# Substitutions in a minibinder against a DUF2591 protein

The target is a DUF2591 domain-containing protein from Burkholderiales.

Target sequence: MKVFELNGVWLDYWVARGHDKIVALPIDGSRQEVGFDYIPCYSTDWSLGGPIIERGKIVLLPPPAHAKDCQWCACSGAYFETIHSMDGAQEGPTPLIAGMRAFVVEKFGEEVPPTIVGDTTDTAAD

Starting binder sequence: SLIEKLKKAKNKDEIKKVVKEILKEVEEKGEFPAEFFEAVEELWERVSPKDVYMLYIDLLSPKSLELIKSEEARKAYEKLMDKMERPR

All structures and binding outcomes here are computed, and none has been tested experimentally.

## V19Y and Y53W

Against the starting design, which serves as the reference, this mutant is expected to be a weaker binder. Binder Tyr19 keeps valine's contact with target Met86 and adds Ser85. Binder Trp53 reaches target Leu61 but loses tyrosine's hydrogen bond to the Pro62 backbone, which extra bulk may not repay.

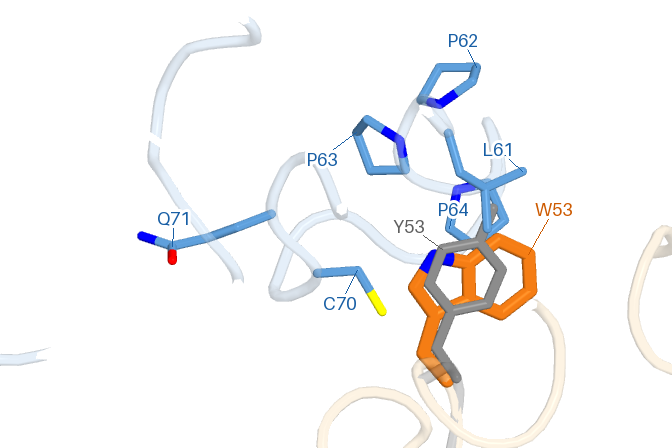
Y53W near target Leu61, Pro62, Pro64 and Cys70, with the old side chain gray, the new one orange and target residues blue. These views use one predicted model apiece and draw its polar contacts as dashes; a bond that most other predictions lack is treated as absent in the text.

## I57A and M84D

The prediction is a much weaker binder, with no reliable bound arrangement. Binder Ile57, in helix 4, rests against target Leu61, Cys73, Cys75, Phe80 and Ser85, and alanine is probably too small for this largely nonpolar patch. Binder Met84 only grazes target His66, though a charge there could also matter.

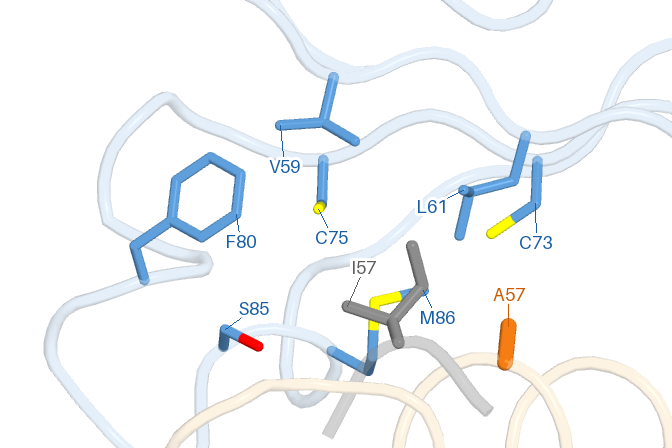
I57A among target Leu61, Cys73, Cys75, Phe80 and Ser85.

## L55H and S64N

This pair is expected to bind far more weakly, and no convincing complex emerges. In the reference, binder Leu55 lies against target Met86, while binder Ser64 hardly meets target Ile83. Polar histidine may be a poor neighbor for methionine, but the two effects cannot be separated.

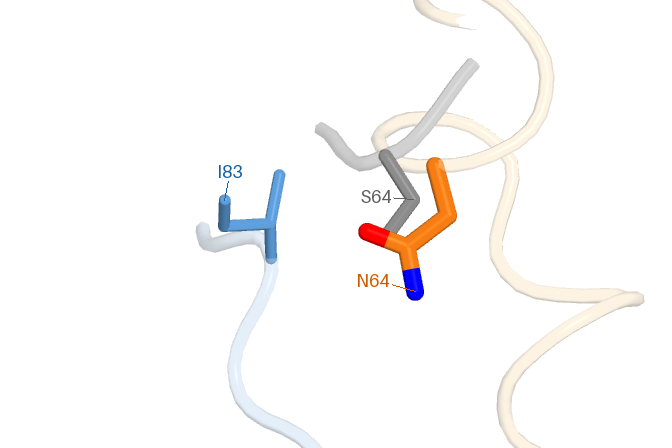
S64N beside target Ile83.

## K12I and K63F

A much weaker binder is predicted, with its placement uncertain. Isoleucine cannot form binder Lys12's salt bridge to target Glu91. Phenylalanine replaces the flexible binder Lys63, which lies along target Thr82 and Ile83, with a rigid ring. Either change could be responsible.

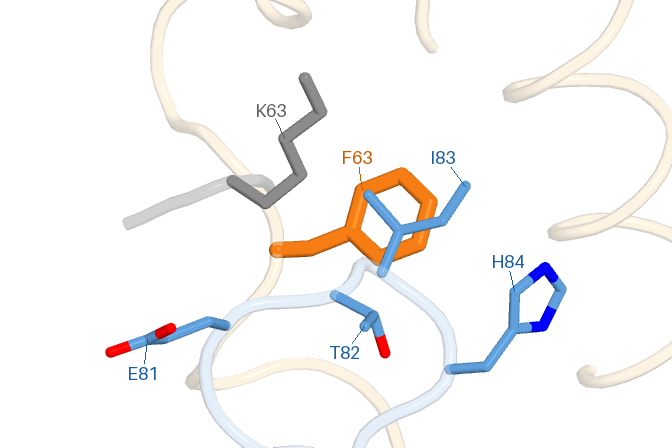
K63F laid onto the earlier design's pose, near target Thr82 and Ile83.

## L67I and M84L

Predicted binding is about the same. Binder Ile67 meets target Ile83 as leucine does, and binder Leu84 stays at the fringe of target His66. Both swaps preserve nonpolar character, and neither is carried forward.

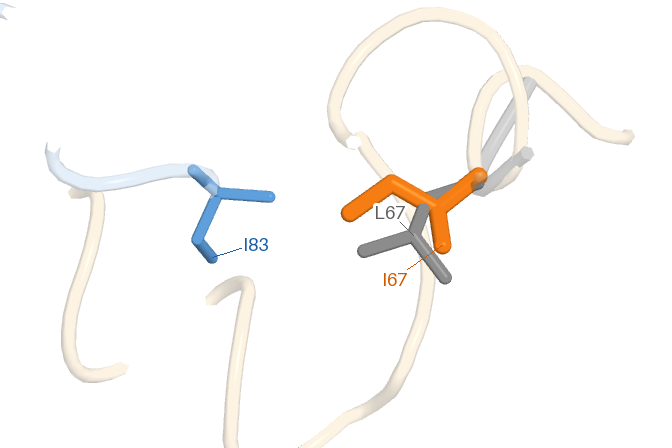
L67I next to target Ile83.

## Y56Q and D58N

This mutant is expected to be a stronger binder and becomes the reference. Binder position 56 only brushes target Leu61, before and after. Binder Asn58 still touches target Met86 but lacks aspartate's hydrogen bonds to the Ser85 and Met86 backbone. In helix 2, binder Lys20 and Leu23 take over from Val19 against Met86, and Lys20 gains a salt bridge to target Glu110. Removing a partly buried charge at 58 might help, although neither substitution is tested alone.

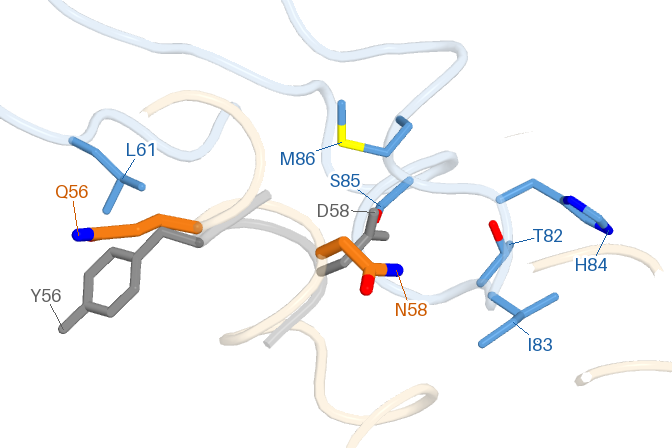
D58N and Y56Q with target Leu61, Ser85 and Met86.

## L23V and E85L

No real change in binding is expected, so the reference stands. Binder Val23 keeps target Ile83 and trades Met86 for His84, while binder Phe32 and Leu67 slip off Ile83. Binder position 85 goes from grazing target His66 to having no lasting contact.

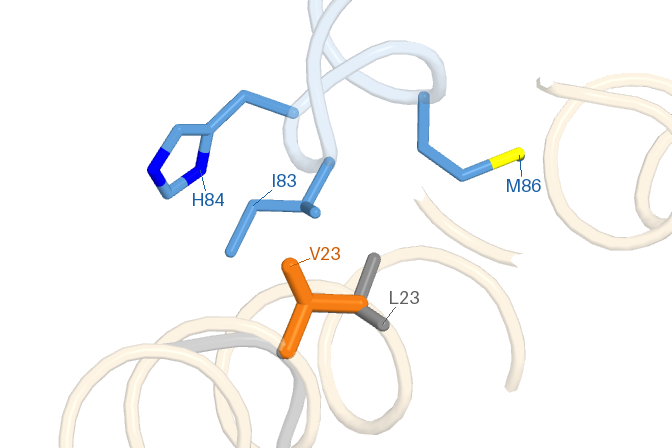
L23V near target Ile83, His84 and Met86.

## I57L and L60F

These substitutions give a weaker predicted binder. Binder Leu57 retains target Cys75 and Ala89 but loses Leu61, Cys73 and Ser85. Binder Phe60 keeps target Phe80 and also loses Leu61. Both residues remain hydrophobic, which suggests that shape matters on this patch.

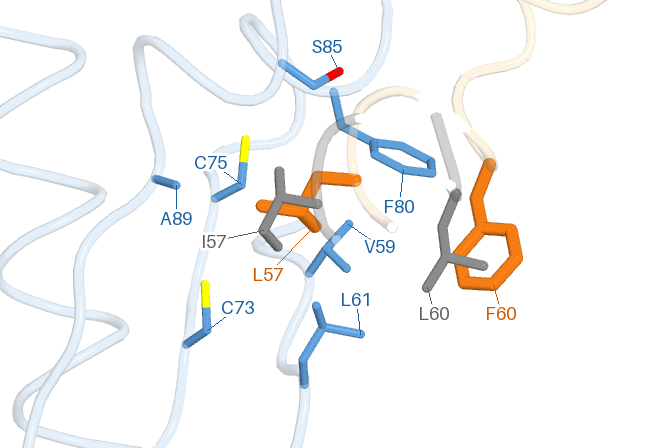
I57L and L60F facing target Leu61, Cys73, Cys75, Phe80 and Ala89.

## L55I and L67M

The mutant is expected to bind about as well as the reference and is not kept. Binder Ile55 has a looser hold on target Met86 than leucine does, and binder Met67 still covers target Ile83. Both sites appear to tolerate similar nonpolar side chains.

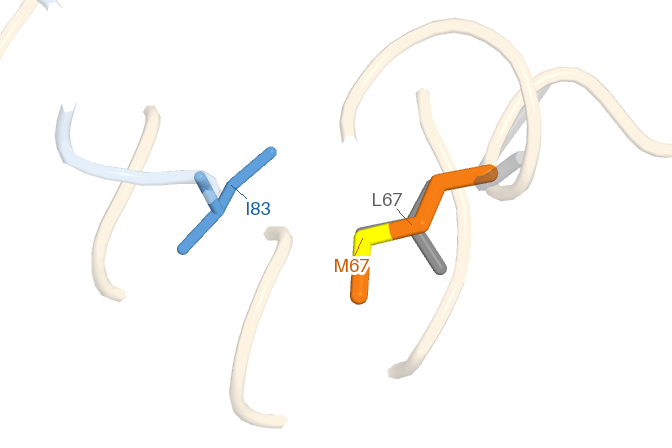
L67M against target Ile83.

## K24R and E27V

Weaker binding is predicted. Binder Val27 still touches target Ile83 but cannot make glutamate's hydrogen bond to His84. Binder position 24 loses only a marginal contact with His84. Binder Lys20 and Leu23 also leave target Met86, and Lys20 loses its Glu110 salt bridge. The missing hydrogen bond may help hold helix 2 in place.

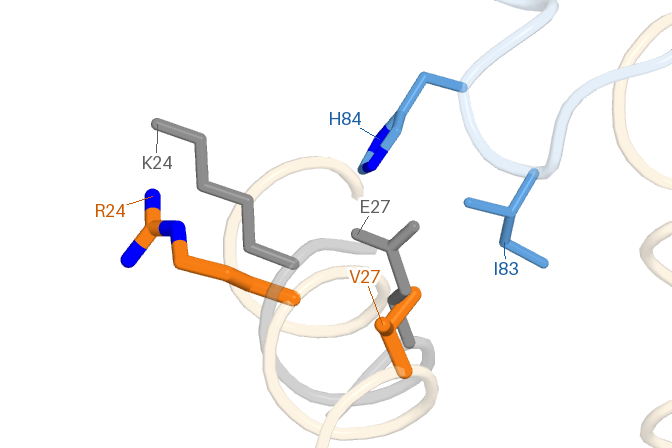
E27V and K24R beside target Ile83 and His84.

## K20I and Y53H

The expected result is a stronger binder, and both substitutions join Y56Q and D58N in the reference. Binder Ile20 gives up lysine's salt bridges to target Asp87 and Glu110 but stays against Met86 and Asp87. Binder His53 preserves the hydrogen bond to the target's Pro62 backbone and contacts with Pro63, Pro64, Cys70 and Cys73. Binder Met54 now reaches Cys73 too. The smaller ring may let helix 4 settle better, and isoleucine may suit Met86, but the credit cannot be divided.

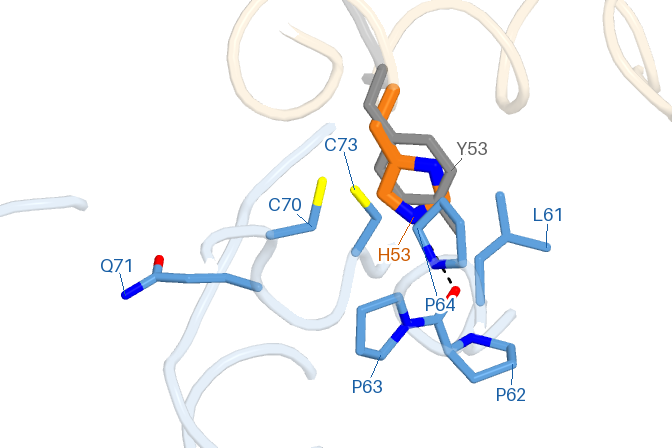
Y53H among target Pro62, Pro63, Pro64, Cys70 and Cys73.

## K12R and H53E

This mutant is expected to be a far weaker binder. Binder Arg12 preserves the salt bridge to target Glu91. Binder Glu53 exchanges the hydrogen bond to target Pro62 for one to the Gln71 backbone, leaves Pro63 and Pro64, and brings its negative charge close to Glu91. Binder Met54 also loses target Cys73, Ala89 and Gln90. Charge repulsion is a plausible cause.

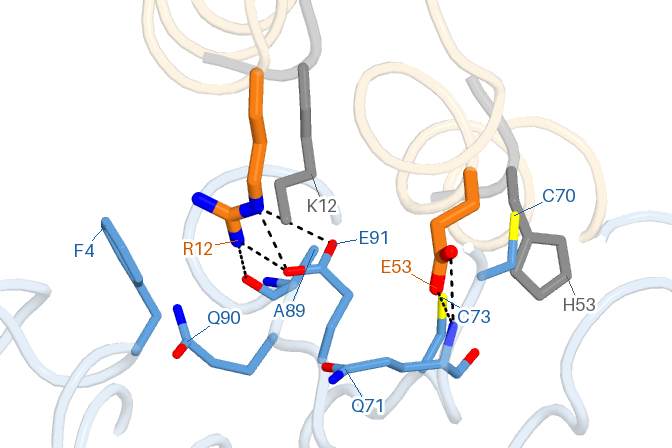
H53E and K12R near target Cys70, Gln71, Cys73 and Glu91.

## K12L and M54T

Predicted binding falls sharply. Binder Leu12 loses the salt bridge to target Glu91 and merely skims Met86. Binder Thr54 keeps target Cys73, Ala89 and Glu91 but misses Met86 and Gln90, which methionine reaches. Lost charge pairing and shorter reach may both contribute.

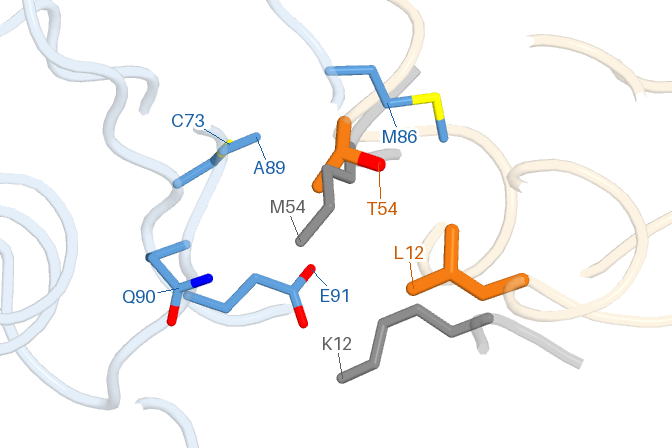
M54T and K12L with target Cys73, Met86, Ala89, Gln90 and Glu91.

## L60Y and S61Y

A far weaker binder is expected. Binder Tyr60 holds neither of leucine's partners, target Leu61 and Phe80. In the loop after helix 4, binder Tyr61 still touches Phe80 but loses serine's hydrogen bonds to the target backbone at Phe80 and Thr82. This corner seems ill suited to large rings.

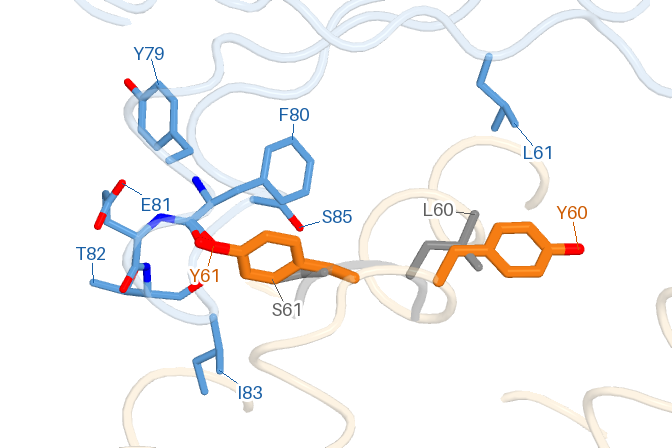
S61Y and L60Y near target Leu61, Phe80 and Thr82.

## V26S and L60M

The pair is predicted to weaken binding greatly. Binder Ser26 loses valine's faint contact with target Ile83. Binder Met60 keeps target Phe80 but not Leu61, and binder Lys16 loses its hydrogen bond to the target's Ala89 backbone. Leucine's branched shape may fit better at 60, though these changes do not readily explain so large a drop.

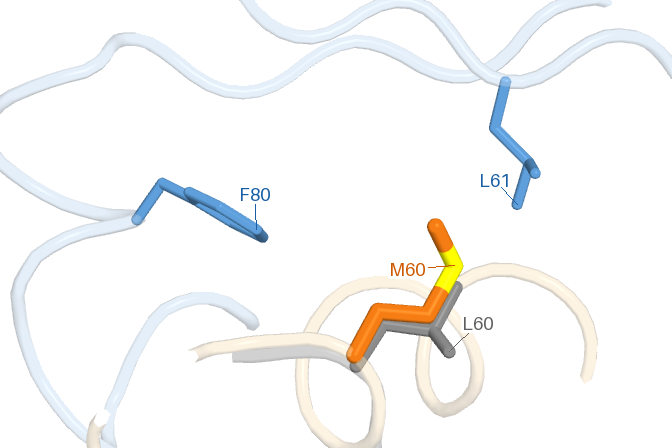
L60M beside target Leu61 and Phe80.

## I20K and I57N

This mutant is expected to bind much more weakly. Binder Lys20 leaves target Met86 and only grazes Asp87. Binder Asn57 keeps target Leu61 but loses Cys73, Cys75, Ser85 and Ala89. A polar amide probably fills this hydrophobic site poorly, adding to the evidence for isoleucine at 57.

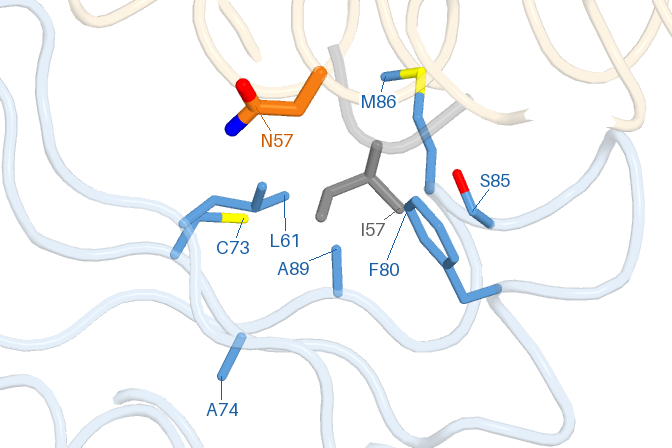
I57N among target Leu61, Cys73, Ser85 and Ala89.

## I20K and M54Y

The prediction is a weaker binder. Binder Lys20 forms a salt bridge with target Asp87 but loses Met86. Binder Tyr54 touches only Met86, whereas methionine also spans target Cys73, Ala89, Gln90 and Glu91. A rigid ring may be unable to follow that surface.

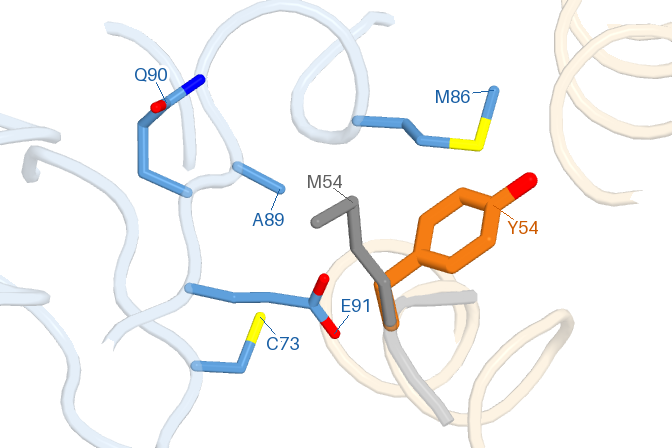
M54Y facing target Cys73, Met86, Ala89, Gln90 and Glu91.

## M54Y and S61Y

Much weaker binding is expected, and the model finds no dependable way to dock this mutant. It replaces both the wide-reaching binder Met54 and binder Ser61, with its hydrogen bonds to the target backbone. M54Y fares less badly when paired with I20K, which hints that Tyr61 is especially costly.

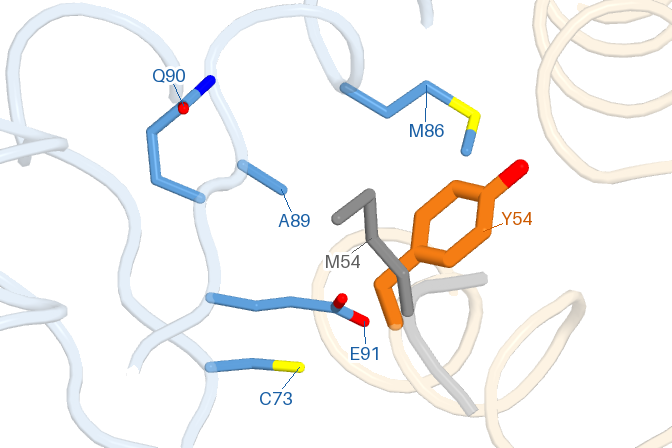
M54Y near target Cys73, Met86, Ala89, Gln90 and Glu91.

## N58Y and L60Q

This combination is expected to be a much weaker binder. Binder Tyr58 adds target Ile83 and Ser85 to its Met86 contact, but binder Gln60 loses target Leu61 and scarcely reaches Phe80. Binder His53 also loses its hydrogen bond to the target's Pro62 backbone. Added contact at 58 apparently cannot offset these losses, and the bulkier ring may itself shift helix 4.

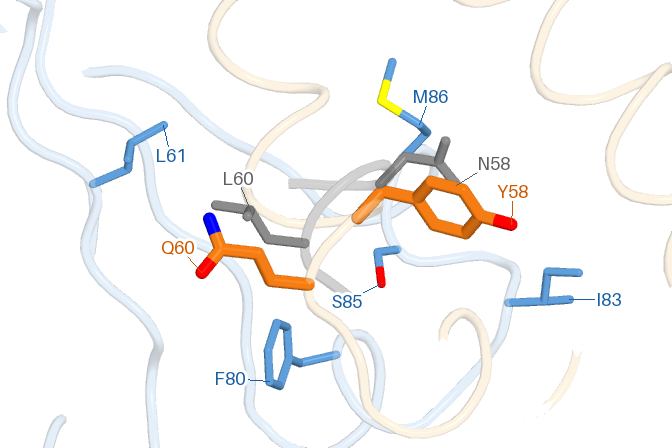
N58Y and L60Q with target Leu61, Phe80, Ile83, Ser85 and Met86.

## The final design

The best design carries K20I, Y53H, Y56Q and D58N. It is expected to be a much stronger binder than the start, and its interface is predicted with confidence.

Final binder sequence: SLIEKLKKAKNKDEIKKVVIEILKEVEEKGEFPAEFFEAVEELWERVSPKDVHMLQINLLSPKSLELIKSEEARKAYEKLMDKMERPR

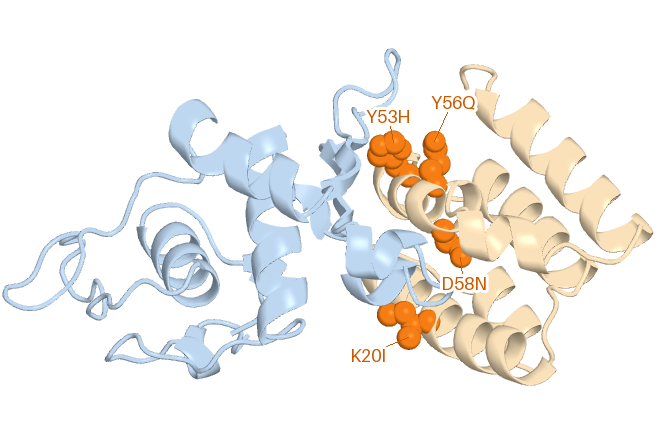
The whole final complex, with the target pale blue, the binder pale orange and side chains that differ from the start as orange spheres.

## What the predictions favor

Because substitutions come in pairs, preferences at single positions are inferences. Binder helix 4 carries the center of the interface. The predictions favor Ile57 and Leu60 on the target's nonpolar patch around Leu61, Cys73, Cys75 and Phe80, and flexible Met54 reaching from Cys73 to Met86 and Glu91. Every mutant that changes one of these is a weaker predicted binder, even when the replacement is hydrophobic.

Around that center, the favored binder residues are compact His53, bonded to the target's Pro62 backbone, and small Ser61, bonded to the backbone of Phe80 and Thr82. Neutral Asn58 and Gln56 are favored as a pair. Target Met86 and Ile83 suit aliphatic side chains at binder positions 20, 23, 55 and 67, with conservative swaps tolerated at 23, 55 and 67. At the rim, binder Lys12 pairs with target Glu91, and binder Glu27 hydrogen-bonds to target His84.

The predictions argue against an acidic residue or tryptophan at binder position 53, aromatic rings at 54, 60 and 61, small or polar residues at 57, and giving up the polar partners of target Glu91 and His84.